Reshaping a nanobody interface against an Enterococcus cecorum DUF1292 protein

The target is a DUF1292 domain-containing protein from Enterococcus cecorum, possibly just one domain of it. Its site spans helices, strands and loops, and mixes aromatic and aliphatic side chains with charged ones. Every structure and binding effect described here is computed, not measured.

Target sequence: MMKMIEVFIKLVNDEIKDQTILKIYDHTGDLYRYTFDGKYKAFYDESDEELGGDFEISNKFLNYEAELIEPIPKEYQLRLYEEDDLSYVVRSSYNSDFNYDLGSKMELCEFTTKFTQEEIDNDGFLKFVEKHGIKEEVEENETD

Starting nanobody sequence: EVQLVESGGGLVQAGGSLRLSCVASGIKFPPGVTAWYRQPPGNERDWVATIWREYSEEADSVKGRFTVSRDNAKNTLYLQMNSLEPEDTATYYCWDPRYNIWGQGTLVTVSS

Co-folded model of the target and the binder:
């Protein structure tokens, strides 16, 4: 948890990612939620009201507890064969060298089947499968 | 059981050519995804090329100079390396994700 003054310092320094969630807790414990719009470089609530509309800028407000929650990057699963549930690309976390295999999209403690676009773009084999195989988006709000 | 054996490495002058081979041996010999990786001295393995079905791709650093191909009748994967540069010096490995196996590697040394 940080204070609202620290949020403004990050804002001035251009350190807040687009779609970052800001939670503000006032002194009574009430929660206010905003989303950062990177285009306008401002926070908006669900009613599209900008942050400054709800609060007076004061010593009390600047000392409210706040939380910045960065967006979770979208993740994808890659497979080589359409309609083959055992052809997903699996990365083993056990061996630090090259560890890809083909298998089920269900993750086990030693295997990873979900990749960010950055990971795919930086791996020649994953890019190959993205280009010639099948890329599937993992639902953001799925319960595991 | 299933093994991959690389061959064709050696010492070559810059600008020269080599063709590497990877022969699969064992119980089964299916056509699948196969890739070439290389490990420069003291560095991590880097992806070089992958072939699957009618598709092949080579890493940007070797595109236009290296070509991956496969002879299904001989169960052999090839890497044709042309216009070799000293930066291509590495141990070259073939890899098959279906069996999660690597070959022992073949050393390519490119002298300037």
């Amino acid at each position: 948890m940080m204070k609202m003054i620290e949020v403004f310092i990050k804002l001035v320094n251009d350190e807040i990612k687009d779609q970052t969630i800001l939670k503000i807790y006032d002194h009574t414990g009430d929660l206010y939620r905003y989303t950062f719009d990177g285009k306008y470089k401002a926070f908006y609530d669900e009613s599209d009201e900008e942050l400054g509309g709800d609060f007076e800028i004061s010593n009390k407000f600047l000392n409210y507890e706040a939380e910045l929650i960065e967006p979770i990057p979208k993740e994808y699963q890659l497979r080589l064969y359409e309609e083959d549930d055992l052809s997903y690309v699996v990365r083993s976390s056990y061996n630090s060298d090259f560890n890809y295999d083909l298998g089920s999209k269900m993750e086990l403690c030693e295997f990873t089947t979900k990749f960010t676009q950055e990971e795919i773009d930086n791996d020649g084999f994953l890019k190959f499968v993205e280009k010639h195989g099948i890329k599937e988006e993992v639902e953001e709000n799925e319960t595991d | 059981e299933v093994q991959l054996v690389e061959s064709g490495g050696g010492l070559v002058q810059a600008g020269g050519s080599l063709r590497l081979s990877c022969v699969a041996s064992g119980i089964k010999f299916p056509p699948g995804v196969t890739a070439w990786y290389r490990q420069p001295p003291g560095n991590e393995r880097d992806w070089v090329a992958t072939i699957w079905r009618e598709y092949s791709e080579e890493a940007d650093s070797v595109k236009g100079r290296f070509t991956v191909s496969r002879d299904n009748a001989k169960n052999t994967l090839y890497l044709q390396m042309n216009s070799l540069e000293p930066e291509d010096t590495a141990t070259y490995y073939c890899w098959d994700p279906r069996y999660n196996i690597w070959g022992q590697g073949t050393l390519v040394t490119v002298s300037s």

Numbering is sequential along each chain, with no antibody scheme. In the starting nanobody, the first working design, CDR2 faces target loop residues Leu80 and Tyr81 and helical residues Phe125, Phe128, Lys131 and His132. CDR3 reaches the target strand from Tyr100 to Leu102.

The first mutant is p.Glu57Trp + p.Arg98His. Glu57 in CDR2 rests on target Phe128, forms a salt bridge with Lys131 and hydrogen-bonds to His132, while Arg98 in CDR3 only grazes the target. The pair is predicted to destabilize the complex severely, and no reliable pose emerges. Losing the carboxylate is a plausible cause, since tryptophan cannot form a salt bridge.

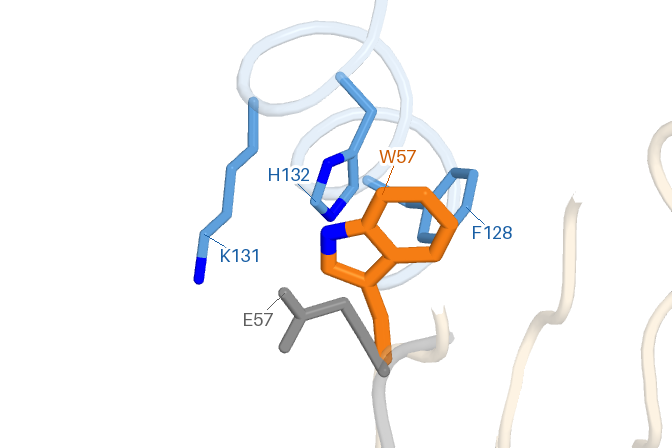
Here p.Glu57Trp is laid onto the working design's pose, with the old side chain gray, the new one orange and target Phe128, Lys131 and His132 blue. These views use one predicted model apiece and draw its polar contacts as dashes; the text goes by what most predictions agree on, which may be fewer bonds.

Next comes p.Thr50Val + p.Ile51Thr, both in CDR2. Thr50 lies against target Phe125 and Phe128, and Ile51 hardly reaches the latter. These mutations are predicted to diminish binding sharply, leaving the new contacts uncertain. Valine keeps threonine's shape, so the missing hydroxyl may matter, or a polar residue at 51 may unsettle the loop.

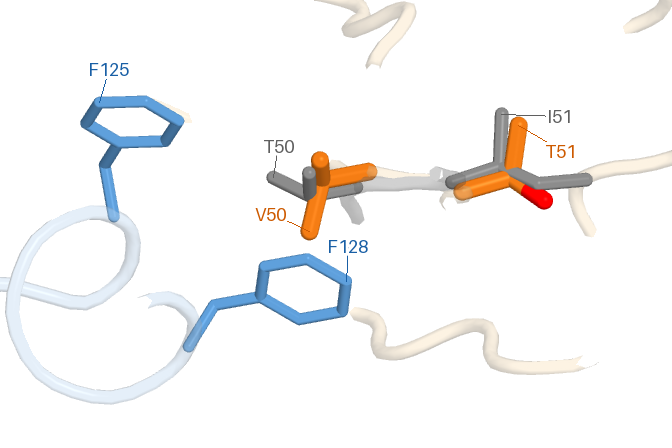
The mutations p.Thr50Val + p.Ile51Thr appear beside target Phe125 and Phe128.

In p.Val33Ile + p.Trp52Leu + p.Tyr55Trp + p.Ser56Glu, CDR1 changes too, at Val33, which touches target Leu80 and Phe125. In CDR2, Trp52 contacts target Leu80, Tyr81, Phe128 and His132 and hydrogen-bonds to Tyr81. Binder Tyr55 meets target Phe128 and His132, and binder Ser56 is peripheral. The set is predicted to destabilize the complex greatly. With no dependable pose, a poorer fit against the target's rings is only a guess.

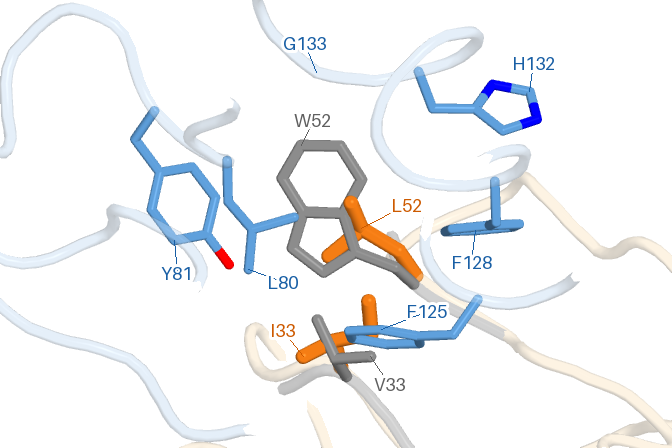
Target Leu80, Tyr81, Phe125 and Phe128 are drawn around p.Trp52Leu + p.Val33Ile.

The mutant p.Thr50Ile + p.Trp52Asn + p.Arg53Lys + p.Asn100Lys alters the same central residues, along with CDR2's Arg53, on target Tyr81, and CDR3's Asn100, on target Asp101. It is predicted to diminish binding steeply, and its placement is unresolved. Small, polar asparagine probably covers the hydrophobic surface less well than tryptophan.

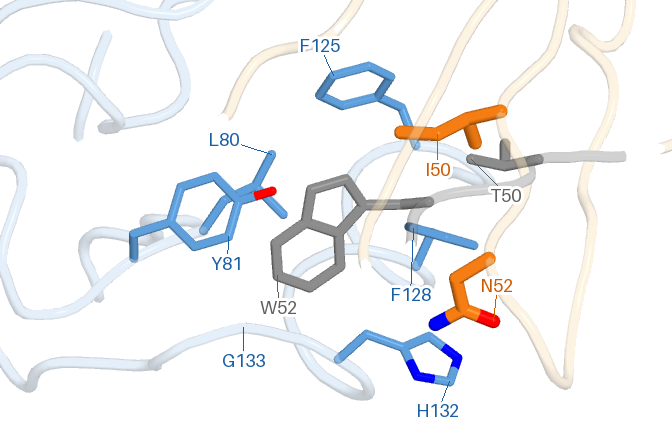
This view shows p.Trp52Asn + p.Thr50Ile with target Leu80, Tyr81, Phe125 and Phe128.

With p.Thr50Leu + p.Tyr55Phe, two residues touching target Phe128 each lose a hydroxyl. The change is predicted to destabilize the complex badly. No trustworthy contacts are available to explain it, but added hydrophobicity is apparently not enough.

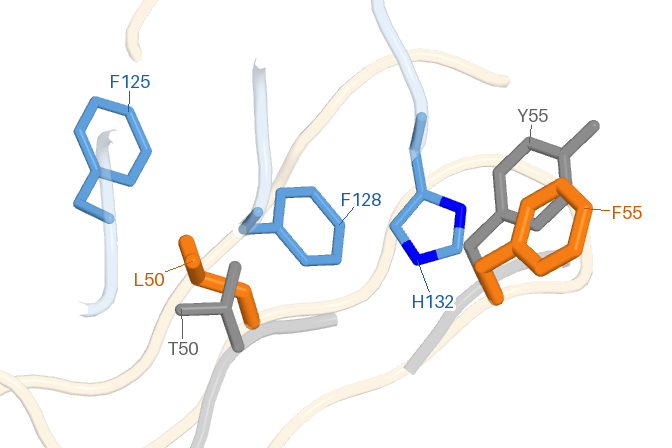
Target Phe125, Phe128 and His132 accompany p.Thr50Leu + p.Tyr55Phe.

All three CDRs change in p.Val33Ile + p.Arg53Gly + p.Tyr55Asn + p.Arg98Pro, whose original residues together contact target Leu80, Tyr81, Phe125, Phe128 and His132. The combination is predicted to diminish binding heavily and yields no credible pose. Glycine and asparagine offer less packing surface, and proline may distort CDR3.

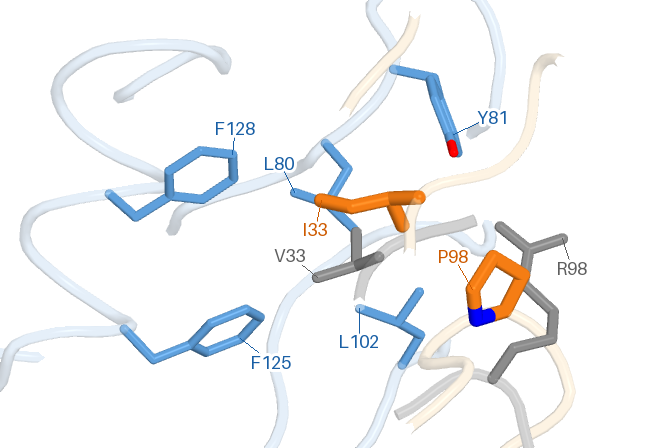
The close-up shows p.Val33Ile + p.Arg98Pro with target Leu80, Tyr81, Leu102 and Phe125.

The mutant p.Glu57Asp + p.Arg98Asn revisits the acid paired with target Lys131 and the arginine that skims target Tyr81, Asp101 and Leu102. It is predicted to stabilize the complex and becomes the working design. Asp57 keeps the salt bridge, the hydrogen bond to target His132 and the Phe128 contact. Binder Asn98 only brushes target Leu102, and binder Trp52 now reaches target Gly133. A shorter acid may hold the same partners with less flexibility, though either mutation could be responsible.

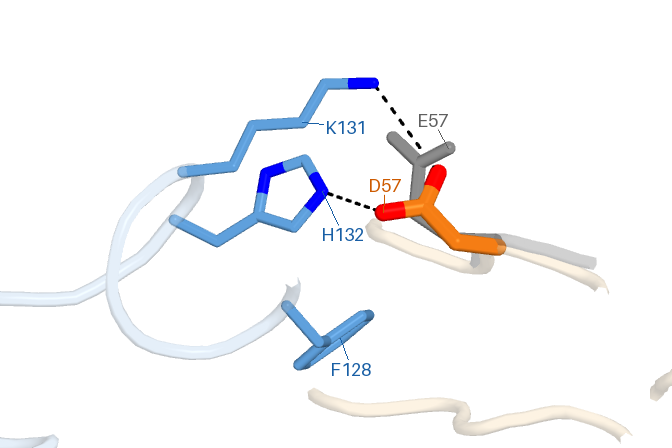
The mutation p.Glu57Asp is shown with target Phe128, Lys131 and His132.

On that background, p.Thr50Leu + p.Trp52Ile replaces the threonine on target Phe125 and Phe128 and the tryptophan spanning target Tyr81 and His132. The pair is predicted to destabilize the complex severely, with no clear pose. These branched side chains may fit the aromatic surface poorly.

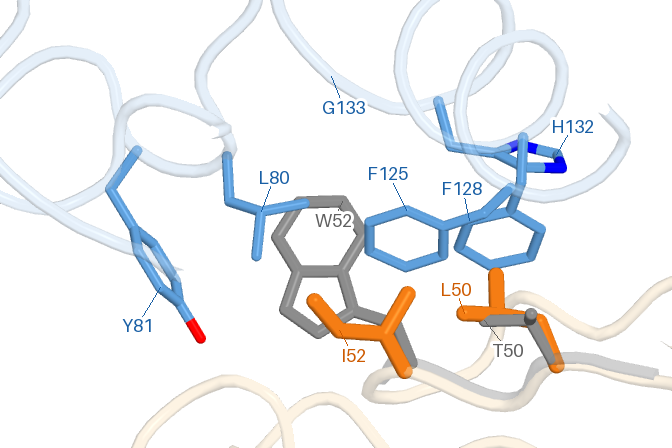
Laid onto the working design's pose, p.Trp52Ile + p.Thr50Leu appears with target Tyr81, Phe125, Phe128 and His132.

The same two positions change in p.Val33Ala + p.Thr50Met + p.Trp52Met + p.Asn98Arg, which also trims the valine on target Leu80 and restores arginine near target Leu102. This mutant is predicted to boost binding and takes over as the working design. Met50 lies on target Phe125 and Phe128, while Met52 covers target Leu80, Tyr81, Phe128 and His132 without tryptophan's hydrogen bond. Binder Ala33 makes a backbone hydrogen bond to target Tyr81.

Nearby, binder Trp47 gains a contact with target Phe128 as binder Tyr55 loses one. Binder Arg53 forms a salt bridge with target Glu83, although binder Lys63 approaches the like-charged target Lys131. Flexible, unbranched methionines may mold to the rings and let their neighbors settle, but no single mutation can take the credit.

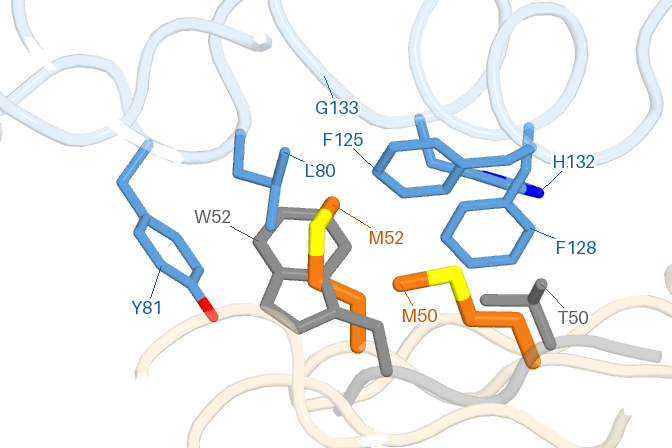
Target Leu80, Tyr81, Phe125, Phe128 and His132 surround p.Trp52Met + p.Thr50Met.

Then p.Met50Phe + p.Ile51Met swaps the methionine on target Phe125 and Phe128 and its barely engaged neighbor. The mutations are predicted to diminish binding greatly, and the pose is uncertain. A rigid ring may not fit where methionine can bend.

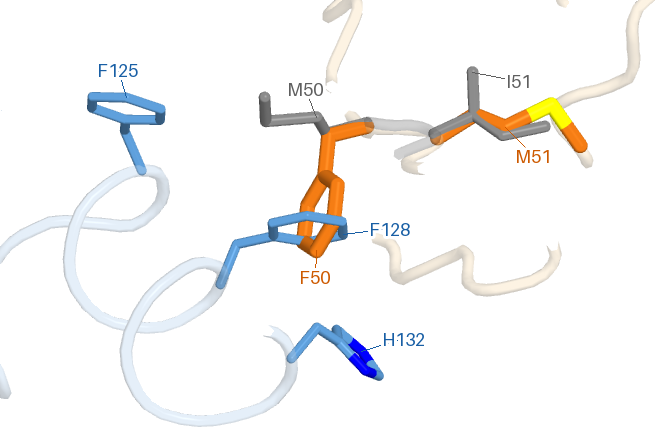
Here p.Met50Phe + p.Ile51Met is overlaid on the working design's pose beside target Phe125, Phe128 and His132.

In p.Arg53Tyr + p.Asp57Gln, the outgoing residues form salt bridges with target Glu83 and Lys131, respectively. Replacing them is predicted to destabilize the complex sharply. No reliable pose results, but neutral side chains cannot keep either ion pair, which likely contributes.

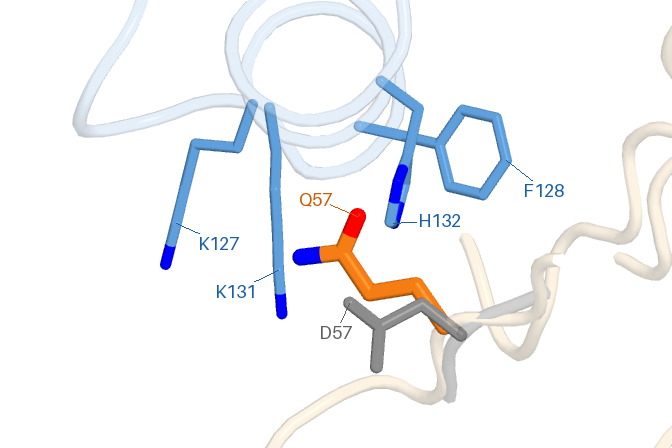
On the working design's pose, p.Asp57Gln is drawn with target Lys127, Phe128, Lys131 and His132.

The mutant p.Met50Asn + p.Arg53Met + p.Trp95Leu + p.Pro97Asn extends from CDR2 into CDR3, where Trp95 contacts target Phe98, Tyr100 and Phe125, and Pro97 meets target Leu102. It is predicted to diminish binding drastically and cannot be placed with confidence. It probably gives up too much hydrophobic surface, along with a salt bridge.

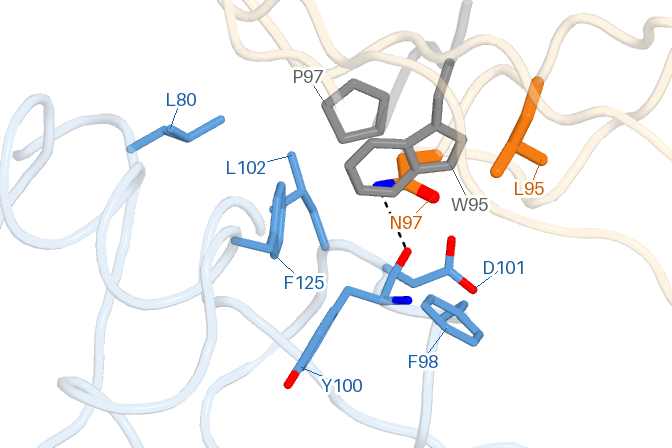
The view shows p.Pro97Asn + p.Trp95Leu with target Phe98, Tyr100, Leu102 and Phe125.

Next, p.Arg53Lys + p.Tyr55Arg + p.Pro97Gly + p.Arg98Tyr changes residues facing target Tyr81, Glu83, His132 and Leu102. Together these are predicted to destabilize the complex severely, leaving no dependable contacts to inspect. Losing the original tyrosine and proline rings may cost packing, and glycine may loosen CDR3.

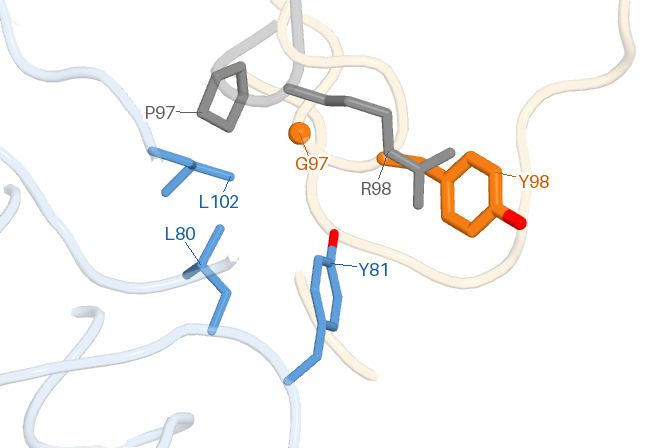
Target Leu80, Tyr81 and Leu102 appear beside p.Pro97Gly + p.Arg98Tyr.

In p.Gly32Ile + p.Asn100Lys, the CDR1 glycine scarcely meets target Tyr81 and the asparagine rests on target Asp101. Binding is predicted to stay about the same, so the working design is kept. Ile32 contacts target Tyr81 and Leu102, and Lys100 still touches target Asp101. Binder Ile32 and Arg53 gain backbone hydrogen bonds to target Tyr81 while binder Ala33 loses its own, so gains and losses may cancel.

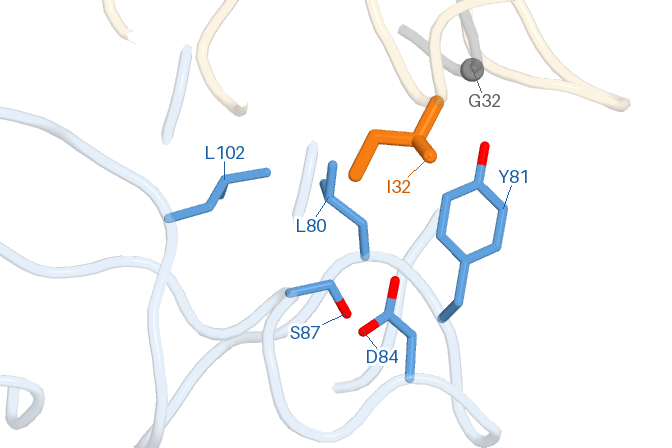
The mutation p.Gly32Ile is drawn with target Leu80, Tyr81 and Leu102.

With p.Met50Thr + p.Met52Phe, both methionines on the target's aromatic patch are exchanged. This is predicted to diminish binding by a wide margin. Thr50 keeps target Phe128 but misses Phe125, Phe52 misses target His132, and binder Arg53 no longer lies against target Tyr81. Thinner coverage of the patch is the likely cost.

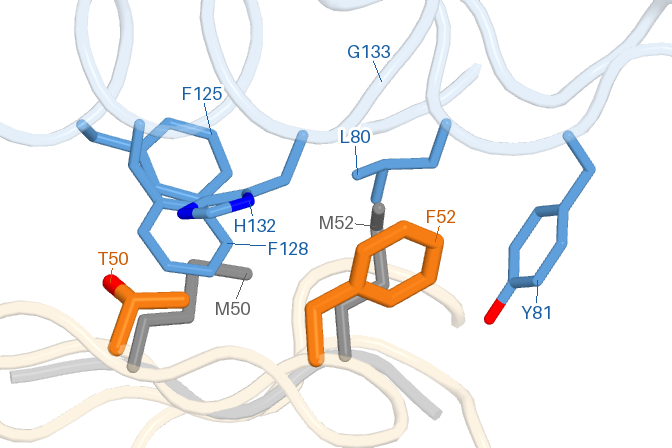
Target Tyr81, Phe125, Phe128 and His132 frame p.Met52Phe + p.Met50Thr.

The mutant p.Gly32Tyr + p.Met50Leu + p.Met52His + p.Pro97Val changes those methionines, the glycine near target Tyr81 and the proline on target Leu102. It is predicted to destabilize the complex greatly. Yet Tyr32 meets target Tyr81, Leu50 keeps both phenylalanines, and Val97 adds target Leu80 and Phe125. Binder His52 hydrogen-bonds to the backbone of target Leu80 but misses His132, and binder Trp47 loses target Phe125 and Phe128. Those losses may outweigh the additions.

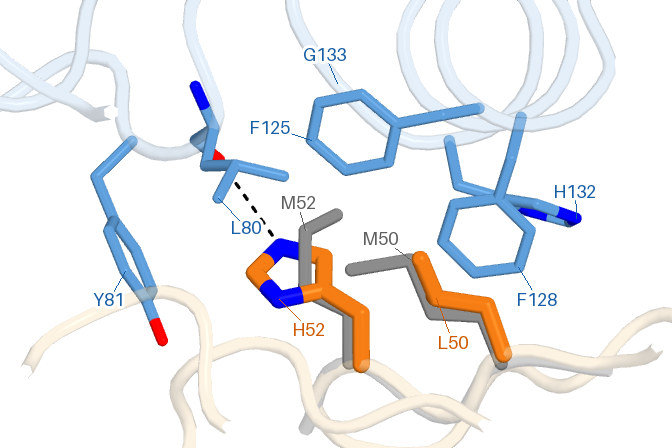
The close-up shows p.Met52His + p.Met50Leu with target Leu80, Tyr81, Phe125 and Phe128.

The best design overall is p.Val33Ala + p.Thr50Met + p.Trp52Met + p.Glu57Asp. These mutations are predicted to boost binding greatly over the start, with moderate confidence in the modelled interface.

Final nanobody sequence: EVQLVESGGGLVQAGGSLRLSCVASGIKFPPGATAWYRQPPGNERDWVAMIMREYSDEADSVKGRFTVSRDNAKNTLYLQMNSLEPEDTATYYCWDPRYNIWGQGTLVTVSS

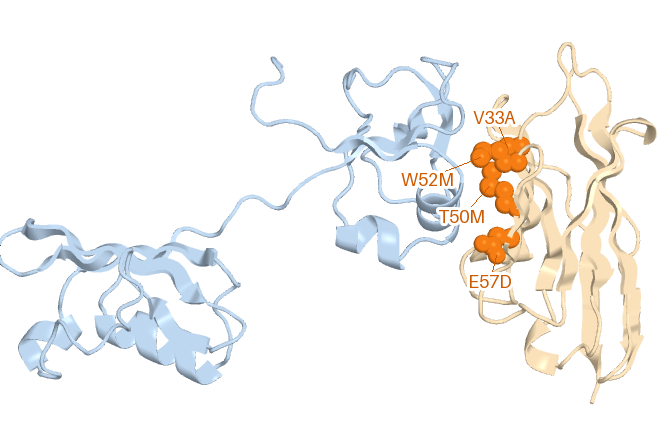
The whole final complex shows the target in pale blue and the binder in pale orange, with side chains that differ from the start as orange spheres.

The predictions favor flexible hydrophobic side chains, here methionines, at binder positions 50 and 52, covering target Leu80, Tyr81, Phe125, Phe128 and His132 with help from binder Trp47 and Tyr55. They also favor a small residue at 33, arginine at 53 for target Glu83 and a short acid at 57 for target Lys131. Binder Tyr37, Trp95 and Trp102 supply aromatic packing against target Phe98, and binder Pro97 covers target Leu102. Combinations that neutralize the salt bridges, strip the CDR3 rings, or replace the methionines with branched, rigid or polar residues are disfavored. Because every mutant carries several mutations, each preference at a single position remains an inference.